Mutational analysis of a minibinder against a pyridoxamine 5'-phosphate oxidase domain protein

The starting design was a 68-residue minibinder, with a short strand and three helices, modelled against a pyridoxamine 5'-phosphate oxidase N-terminal domain-containing protein from Eubacteriales. All structures and binding effects here are model predictions, and experiments might show otherwise.

Target sequence: MMDELMELLKARPTMYLATVEGYCPRVRPVNHYMIYKGYFYLALCKDKEAYKQLLDNTNLELCVALGEESFLRIQGTVNFDRSPETYAAVYEAMPDLKEAYKADSGKHLALIYLDHISAVLFDRQDEGKVLAKF

Starting binder sequence: GIRLDFSGIKSPEARALALETLAIVVLPNLPPEKRAELEAKLREEAKKLPPEERERFDAVMAAVKKAQ

Predicted complex (target, then binder):
Amino acid sequence: MMDELMELLKARPTMYLATVEGYCPRVRPVNHYMIYKGYFYLALCKDKEAYKQLLDNTNLELCVALGEESFLRIQGTVNFDRSPETYAAVYEAMPDLKEAYKADSGKHLALIYLDHISAVLFDRQDEGKVLAKF
Amino acid sequence: GIRLDFSGIKSPEARALALETLAIVVLPNLPPEKRAELEAKLREEAKKLPPEERERFDAVMAAVKKAQ
Repeated sequence: MMDELMELLKARPTMYLATVEGYCPRVRPVNHYMIYKGYFYLALCKDKEAYKQLLDNTNLELCVALGEESFLRIQGTVNFDRSPETYAAVYEAMPDLKEAYKADSGKHLALIYLDHISAVLFDRQDEGKVLAKF
Repeated sequence: GIRLDFSGIKSPEARALALETLAIVVLPNLPPEKRAELEAKLREEAKKLPPEERERFDAVMAAVKKAQ
């Protein structure tokens, strides 16, 4: 069930999203993500810098610490999904987003999914040691 | 091929977290043949977990596959 997956995801560690602004890296935490129709989706606010940066450069990286022993880096490119049915699915799965982005909120939700990913799992204790590549 | 070296991850909770995160984030984005390979390796590693962590991993994997 999608609801079961979302409950399990609430226990997930914070992911940090890196984007590019010109020649400068930018990074922020991301808290709203899900799997939908075989893709990993992120929900972003259109009114924040991350969205604008991804419009200019679709390359991103996610970093997530997995306890004190490992971390995962995921590099990929974004695709923007503007489909009403995807928005409906996201709002059903994450009702807090539906409330936050209701029509009179002044906020606008963007949905992106990752494509062309490569990922590396690193050991946190043995600096630079690769545990897996994808 | 895909290699997983979890020997440096001592805590069962940390191993379970890593396996579950790979299943949620990486697995769905792989081509079908690599997806099957990763799934098999994740399940192989999950067998080494204590019963509670193993059951949680199985639930996560089932939910991920239903979401596909």

The binder's strand paired with the target backbone at L131, and the following loop hydrogen-bonded to target E69. Helix 1 lay across a largely nonpolar surface that included target L9, F40, L72, I74 and F134, while binder E20 and T21 engaged target R12. Helix 3 rested on target L5, L8 and I35. Each trial mutated the current lead, initially this design.

In trial 1, K10M/P28D was predicted to impair binding. Binder K10 had bonded to target E69 through its backbone, and P28 in helix 1 had packed against target I35. The variant could not be placed reliably. Aspartate may have suited that nonpolar contact poorly, although the two mutations were not separated.

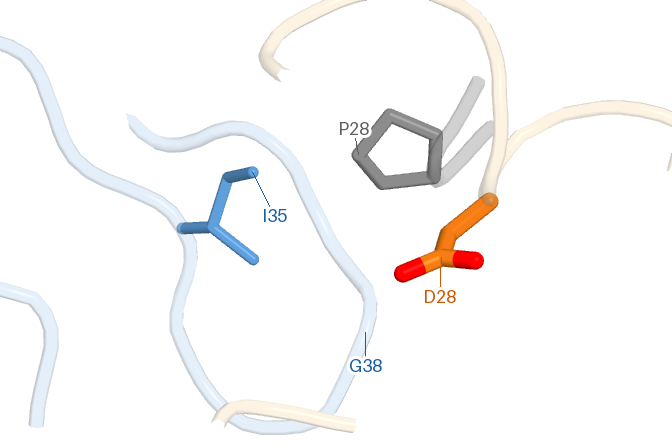
P28D beside target I35 and G38, with the old side chain in gray, the new one in orange and target residues in blue. Here and below, any dashes link polar atoms that lie close in one sampled model; the text follows the consensus of the predictions, so the two can differ.

With A18Y/V60L in trial 2, predicted affinity slipped. A18 in helix 1 had only grazed target L66 and S70, and V60 in helix 3 had contacted target L8. Both replacements added bulk, so crowding was plausible, but the model gave no dependable complex to examine.

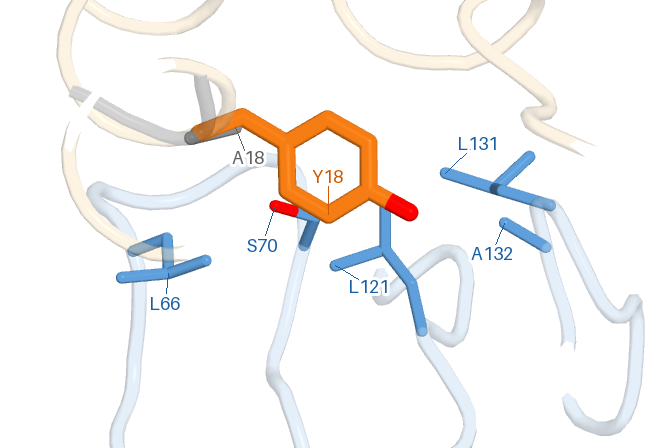
A18Y, overlaid on the earlier design's pose, near target L66, S70 and L121.

In trial 3, S11R made an essentially unchanged partner for the target, by prediction. The loop serine's backbone hydrogen bond to target E69 gave way to an arginine salt bridge with the same residue. One polar interaction apparently offset the other, and serine was retained.

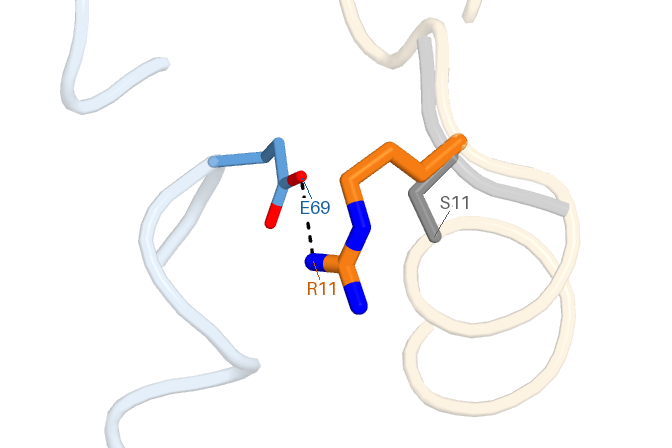
S11R beside target E69.

V25W/A63N, in trial 4, was likely a poorer binder than the current lead. V25 in helix 1 had sat among target M15, F40 and I74, and A63 in helix 3 against target L5. The variant's position was uncertain. Tryptophan may have overfilled the first site, or asparagine may have been too polar for the second.

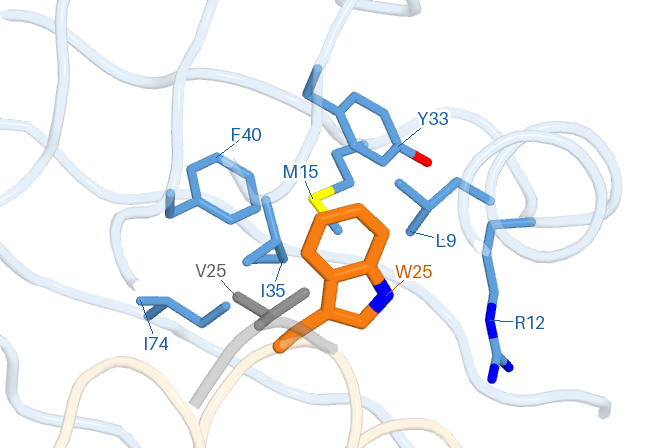
V25W among target M15, F40, I74 and neighbouring residues.

The A67I/Q68Y mutant of trial 5 was expected to bind less avidly. At the end of helix 3, A67 had touched target I35 and formed a backbone hydrogen bond with target K37, while Q68 made little contact. No credible arrangement emerged, perhaps because larger side chains obstructed this close approach.

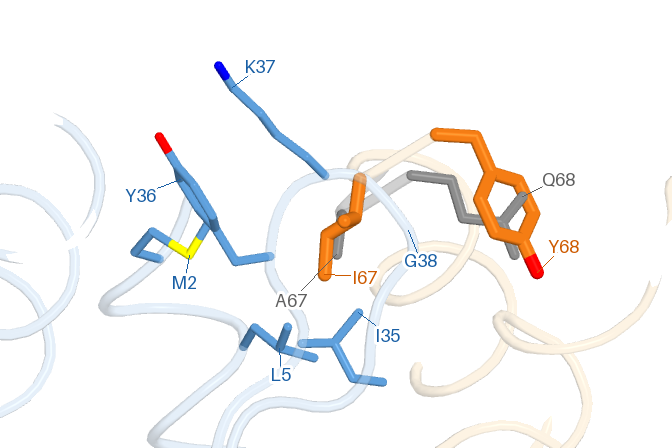
A67I/Q68Y near target L5, I35, K37 and G38.

In trial 6, the V25L variant bound better in the model and became the current lead. Leucine kept the contacts with target F40 and I74 but not M15. Binder I24 and V64 also lost target I35, and A63 lost target L5. These losses did not explain the gain, though the longer side chain may have fitted the nonpolar pocket more closely.

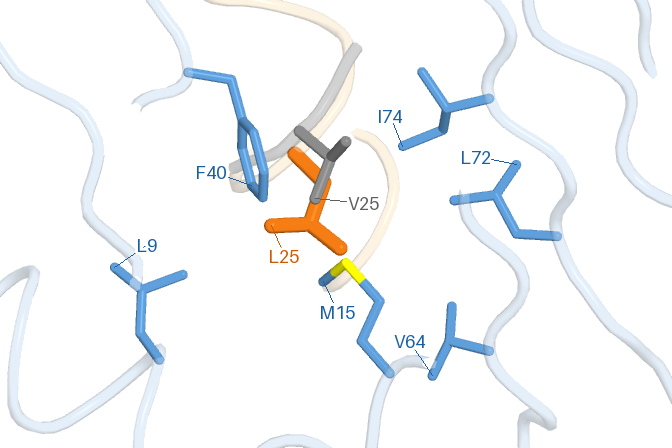
V25L among target M15, F40, L72 and I74.

Introduced in trial 7, A14W/V60T boosted predicted binding, and both mutations were carried forward. A14 in helix 1 had touched only target E69, whereas tryptophan also covered G67. Threonine kept valine's contact with target L8. Relative to the previous lead, binder I9 gained target S70, L17 gained target P13, and S11 gained a backbone bond to target E69. The broad indole ring may have helped seat the binder on this loop, but neither mutation was tested alone.

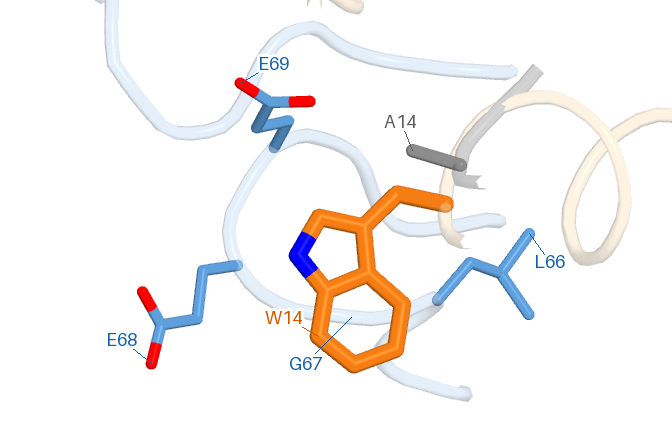
A14W beside target L66, G67, E68 and E69.

With L25W/V26L in trial 8, computed affinity fell sharply. Binder L25 had packed against target F40 and I74, and V26 against target L72 and F134. The complex could no longer be modelled with confidence. This again suggested that tryptophan was too large at position 25, although it was again accompanied by another mutation.

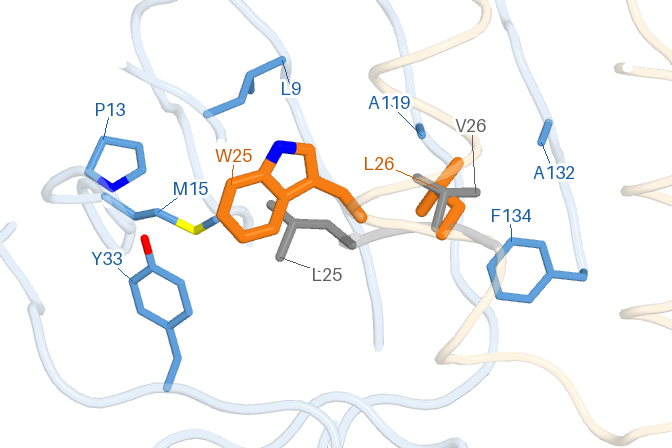
L25W/V26L near target L9, M15, Y33 and F134.

In trial 9, F6H was predicted to make a much looser partner. F6, in the loop after the binder's strand, had lain against target L121, and the variant had no well-defined placement. The smaller, more polar histidine ring was probably a poor match for leucine.

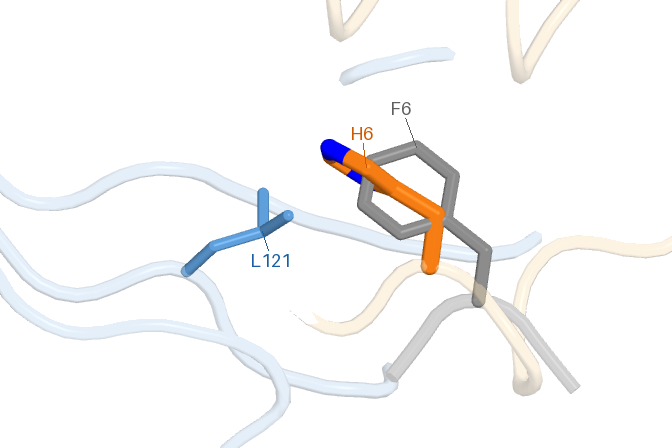
F6H beside target L121.

R3H/K10R, in trial 10, was likely a weaker binder than the current lead. Strand position 3 remained at the margin of target L131, A132 and K133, and position 10 kept its backbone bond to target E69. The contacts offered no explanation for the decline.

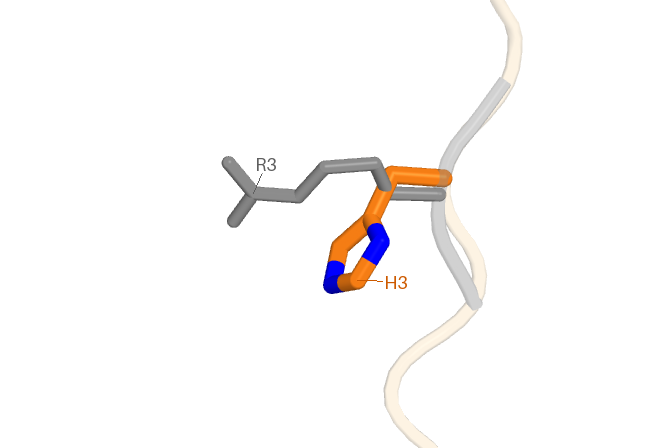
R3H, with no target residue close enough to be drawn.

The G8Q/I9H mutant of trial 11 was expected to bind far less avidly. In the binder's loop, position 8 shifted from marginal contact with target E69 and D123 to marginal contact with D126 and K129. Histidine kept isoleucine's contacts with target E69 and L131, lost S70 and hydrogen-bonded to D123. That bond may not have compensated for losing an aliphatic side chain or the flexibility of glycine.

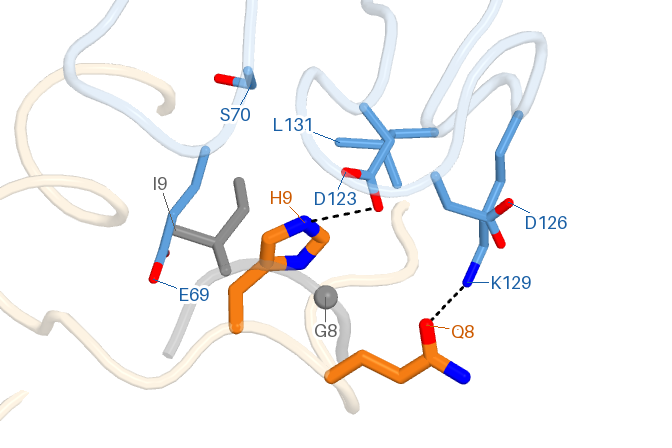
G8Q/I9H near target E69, S70, D123, D126, K129 and L131.

In trial 12, the P28Q variant bound much worse in the model. Proline had rested on target I35, and glutamine yielded no trustworthy complex. Together with the earlier aspartate variant, this suggested that the site needed proline's compact nonpolar ring or its effect on the shape of helix 1.

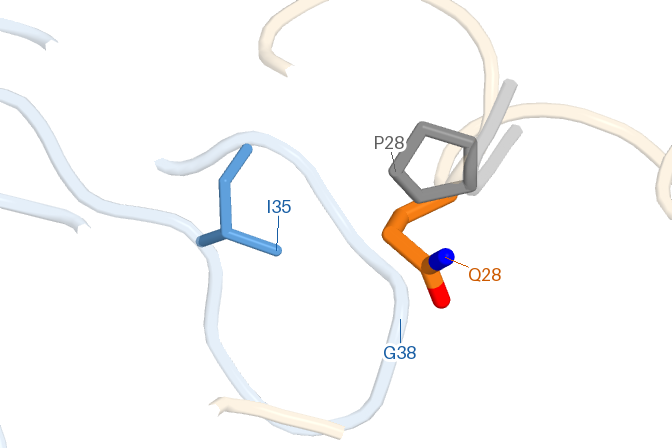
P28Q beside target I35 and G38.

Added in trial 13, L4I/N29S improved predicted binding and gave the next lead. Strand position 4 moved from target F134 to A132. In helix 1, N29 had packed against target I117, whereas serine only brushed I117 and G38. Binder D5 lost its salt bridge to target K129. The contacts did not clearly account for the gain, which might have reflected isoleucine's preference for strands or reduced crowding at position 29.

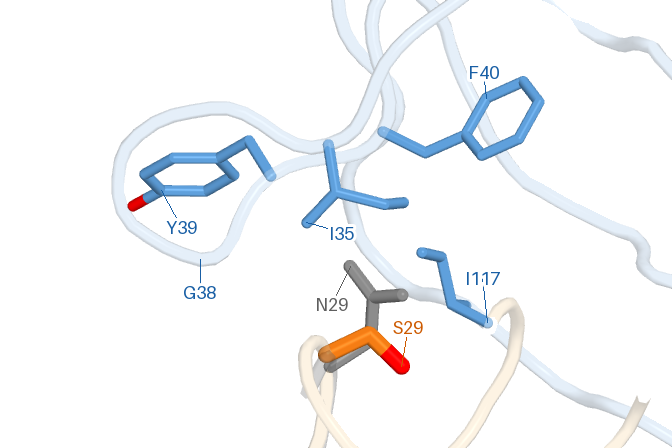
N29S near target G38, F40 and I117.

With the reversion L25V in trial 14, predicted affinity dropped. Valine kept target F40 and I74 and regained M15, while binder S29 and A63 picked up target I117 and L5, respectively. However, binder T21 no longer packed against target R12, nor I24 against target L8. Leucine may therefore have positioned helix 1 better, consistent with trial 6.

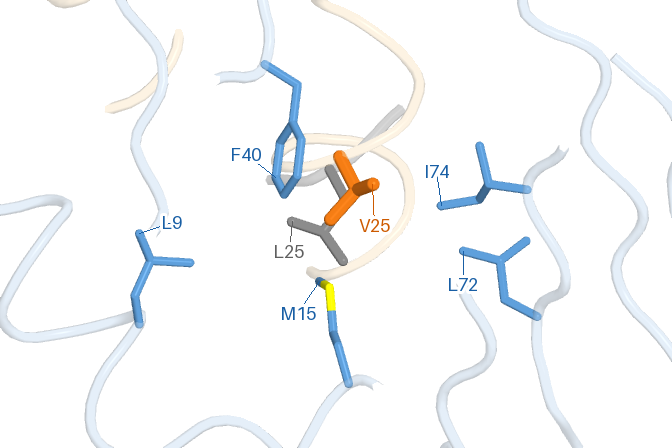
L25V among target M15, F40, L72 and I74.

In trial 15, I24Y was predicted to make a far looser partner. I24 in helix 1 had nestled among target L8, L9 and R12, and the variant could not be positioned convincingly. The long, rigid tyrosine probably did not fit that space.

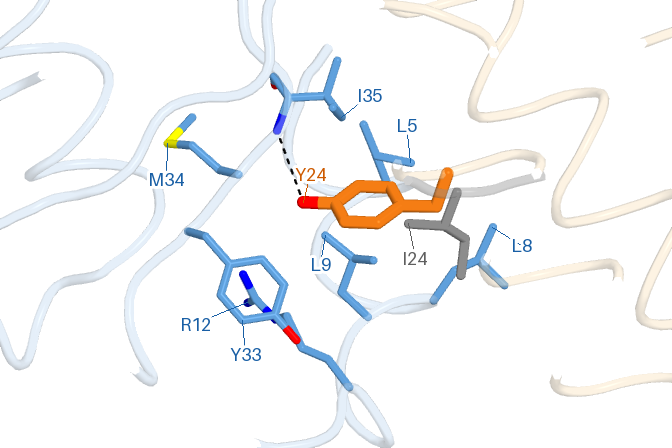
I24Y near target L8, L9, R12 and I35.

V26I, in trial 16, was likely a better binder and replaced the current lead. Valine had contacted target L72, A119 and F134; isoleucine kept L72 and F134 and exchanged A119 for I74. One extra carbon apparently extended the nonpolar packing while preserving valine's branched shape.

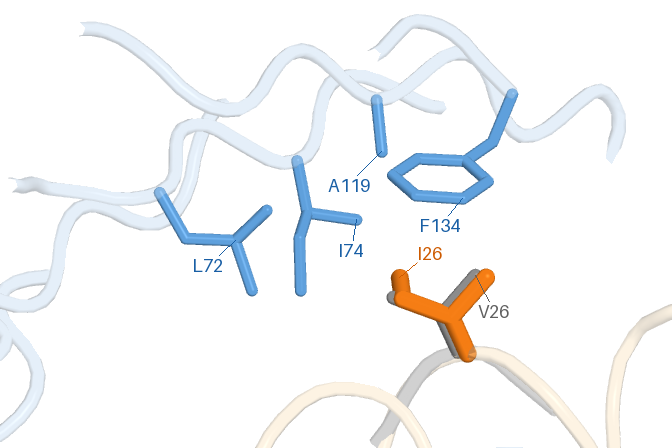
V26I among target L72, I74, A119 and F134.

The I24Y/L25V mutant of trial 17 was expected to bind much less avidly. Tyrosine left target L8, L9 and R12 for Y33, M34, I35 and F40, and bonded to the I35 backbone, while valine retained F40 and I74. The binder's strand gained contacts, including the D5 salt bridge to target K129. However, binder F6 lost target L121, L17 lost target P13, and T21 lost its hydrogen bond to target R12. Accommodating tyrosine seemed to displace established contacts, and the smaller neighbour did not rescue it.

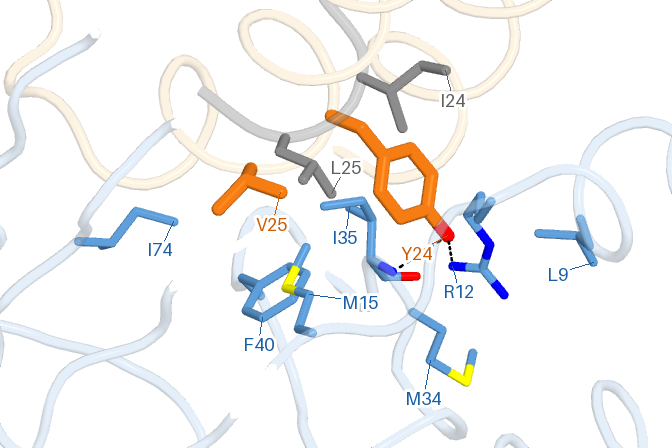
I24Y/L25V near target R12, M34, I35, F40 and I74.

In trial 18, the I24Y variant, now on the lead carrying I26, bound far worse in the model. No reliable arrangement replaced isoleucine's packing on target L8, L9 and R12, again suggesting a steric mismatch.

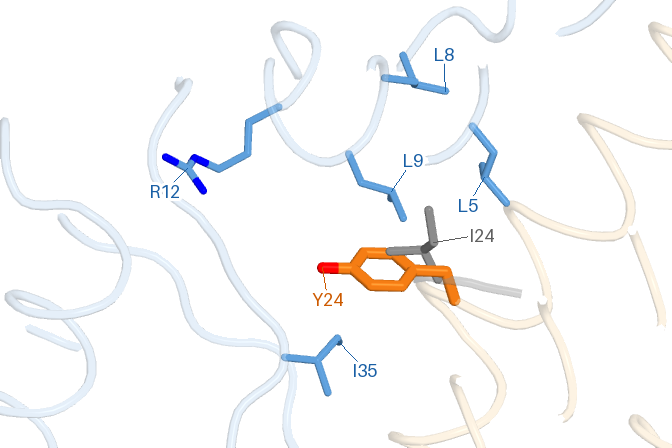
I24Y beside target L5, L8, L9, R12 and I35.

Introduced in trial 19, T21V severely impaired predicted binding. Threonine in helix 1 had packed against target L66 and R12 and hydrogen-bonded to the arginine; valine kept only L66. Binder L17, I24 and L25 also lost target P13, R12 and I74, respectively. Because the two side chains are similar in size, the hydroxyl probably helped anchor the helix.

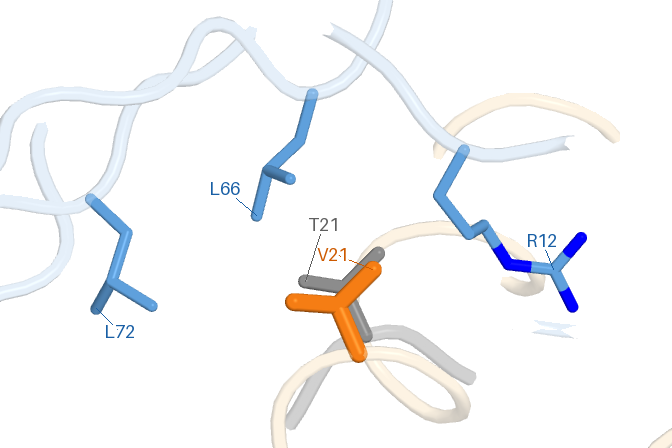
T21V beside target R12, L66 and L72.

The best design came from trial 16 and carried L4I/A14W/V25L/V26I/N29S/V60T. It was predicted to bind far better than the starting design, with a confidently modelled interface in which binder K66 also formed a salt bridge with target E4.

Final binder sequence: GIRIDFSGIKSPEWRALALETLAILILPSLPPEKRAELEAKLREEAKKLPPEERERFDATMAAVKKAQ

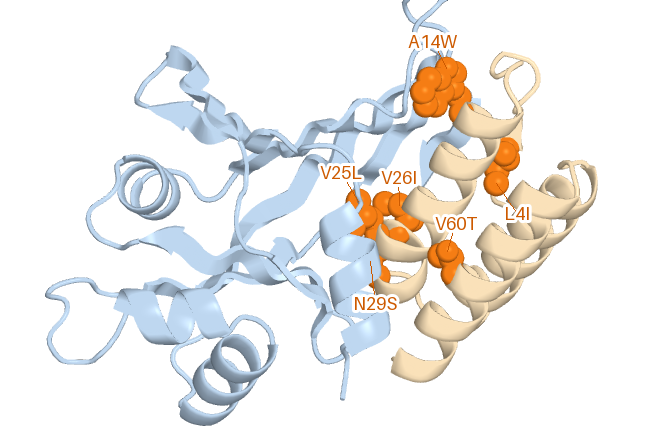
The final complex, with the target in pale blue, the binder in pale orange and side chains that differ from the start as orange spheres.

Overall, the predictions favored medium-sized aliphatic side chains along binder helix 1: I24 against target L8, L9 and R12, L25 against target F40 and I74, and I26 against target L72, I74 and F134. They also favored a hydroxyl at binder position 21 for target R12, phenylalanine at 6 for target L121 and proline at 28 for target I35. Backbone bonds to target E69 and L131 completed the interface, and I4, W14, S29 and T60 were supported only in pairs. The predictions argued against tyrosine at 24, valine at 21 or 25 and polar replacements at 6 or 28, and less directly against tryptophan at 25 and histidine at 9. A new salt bridge or hydrogen bond was not enough by itself to improve predicted binding.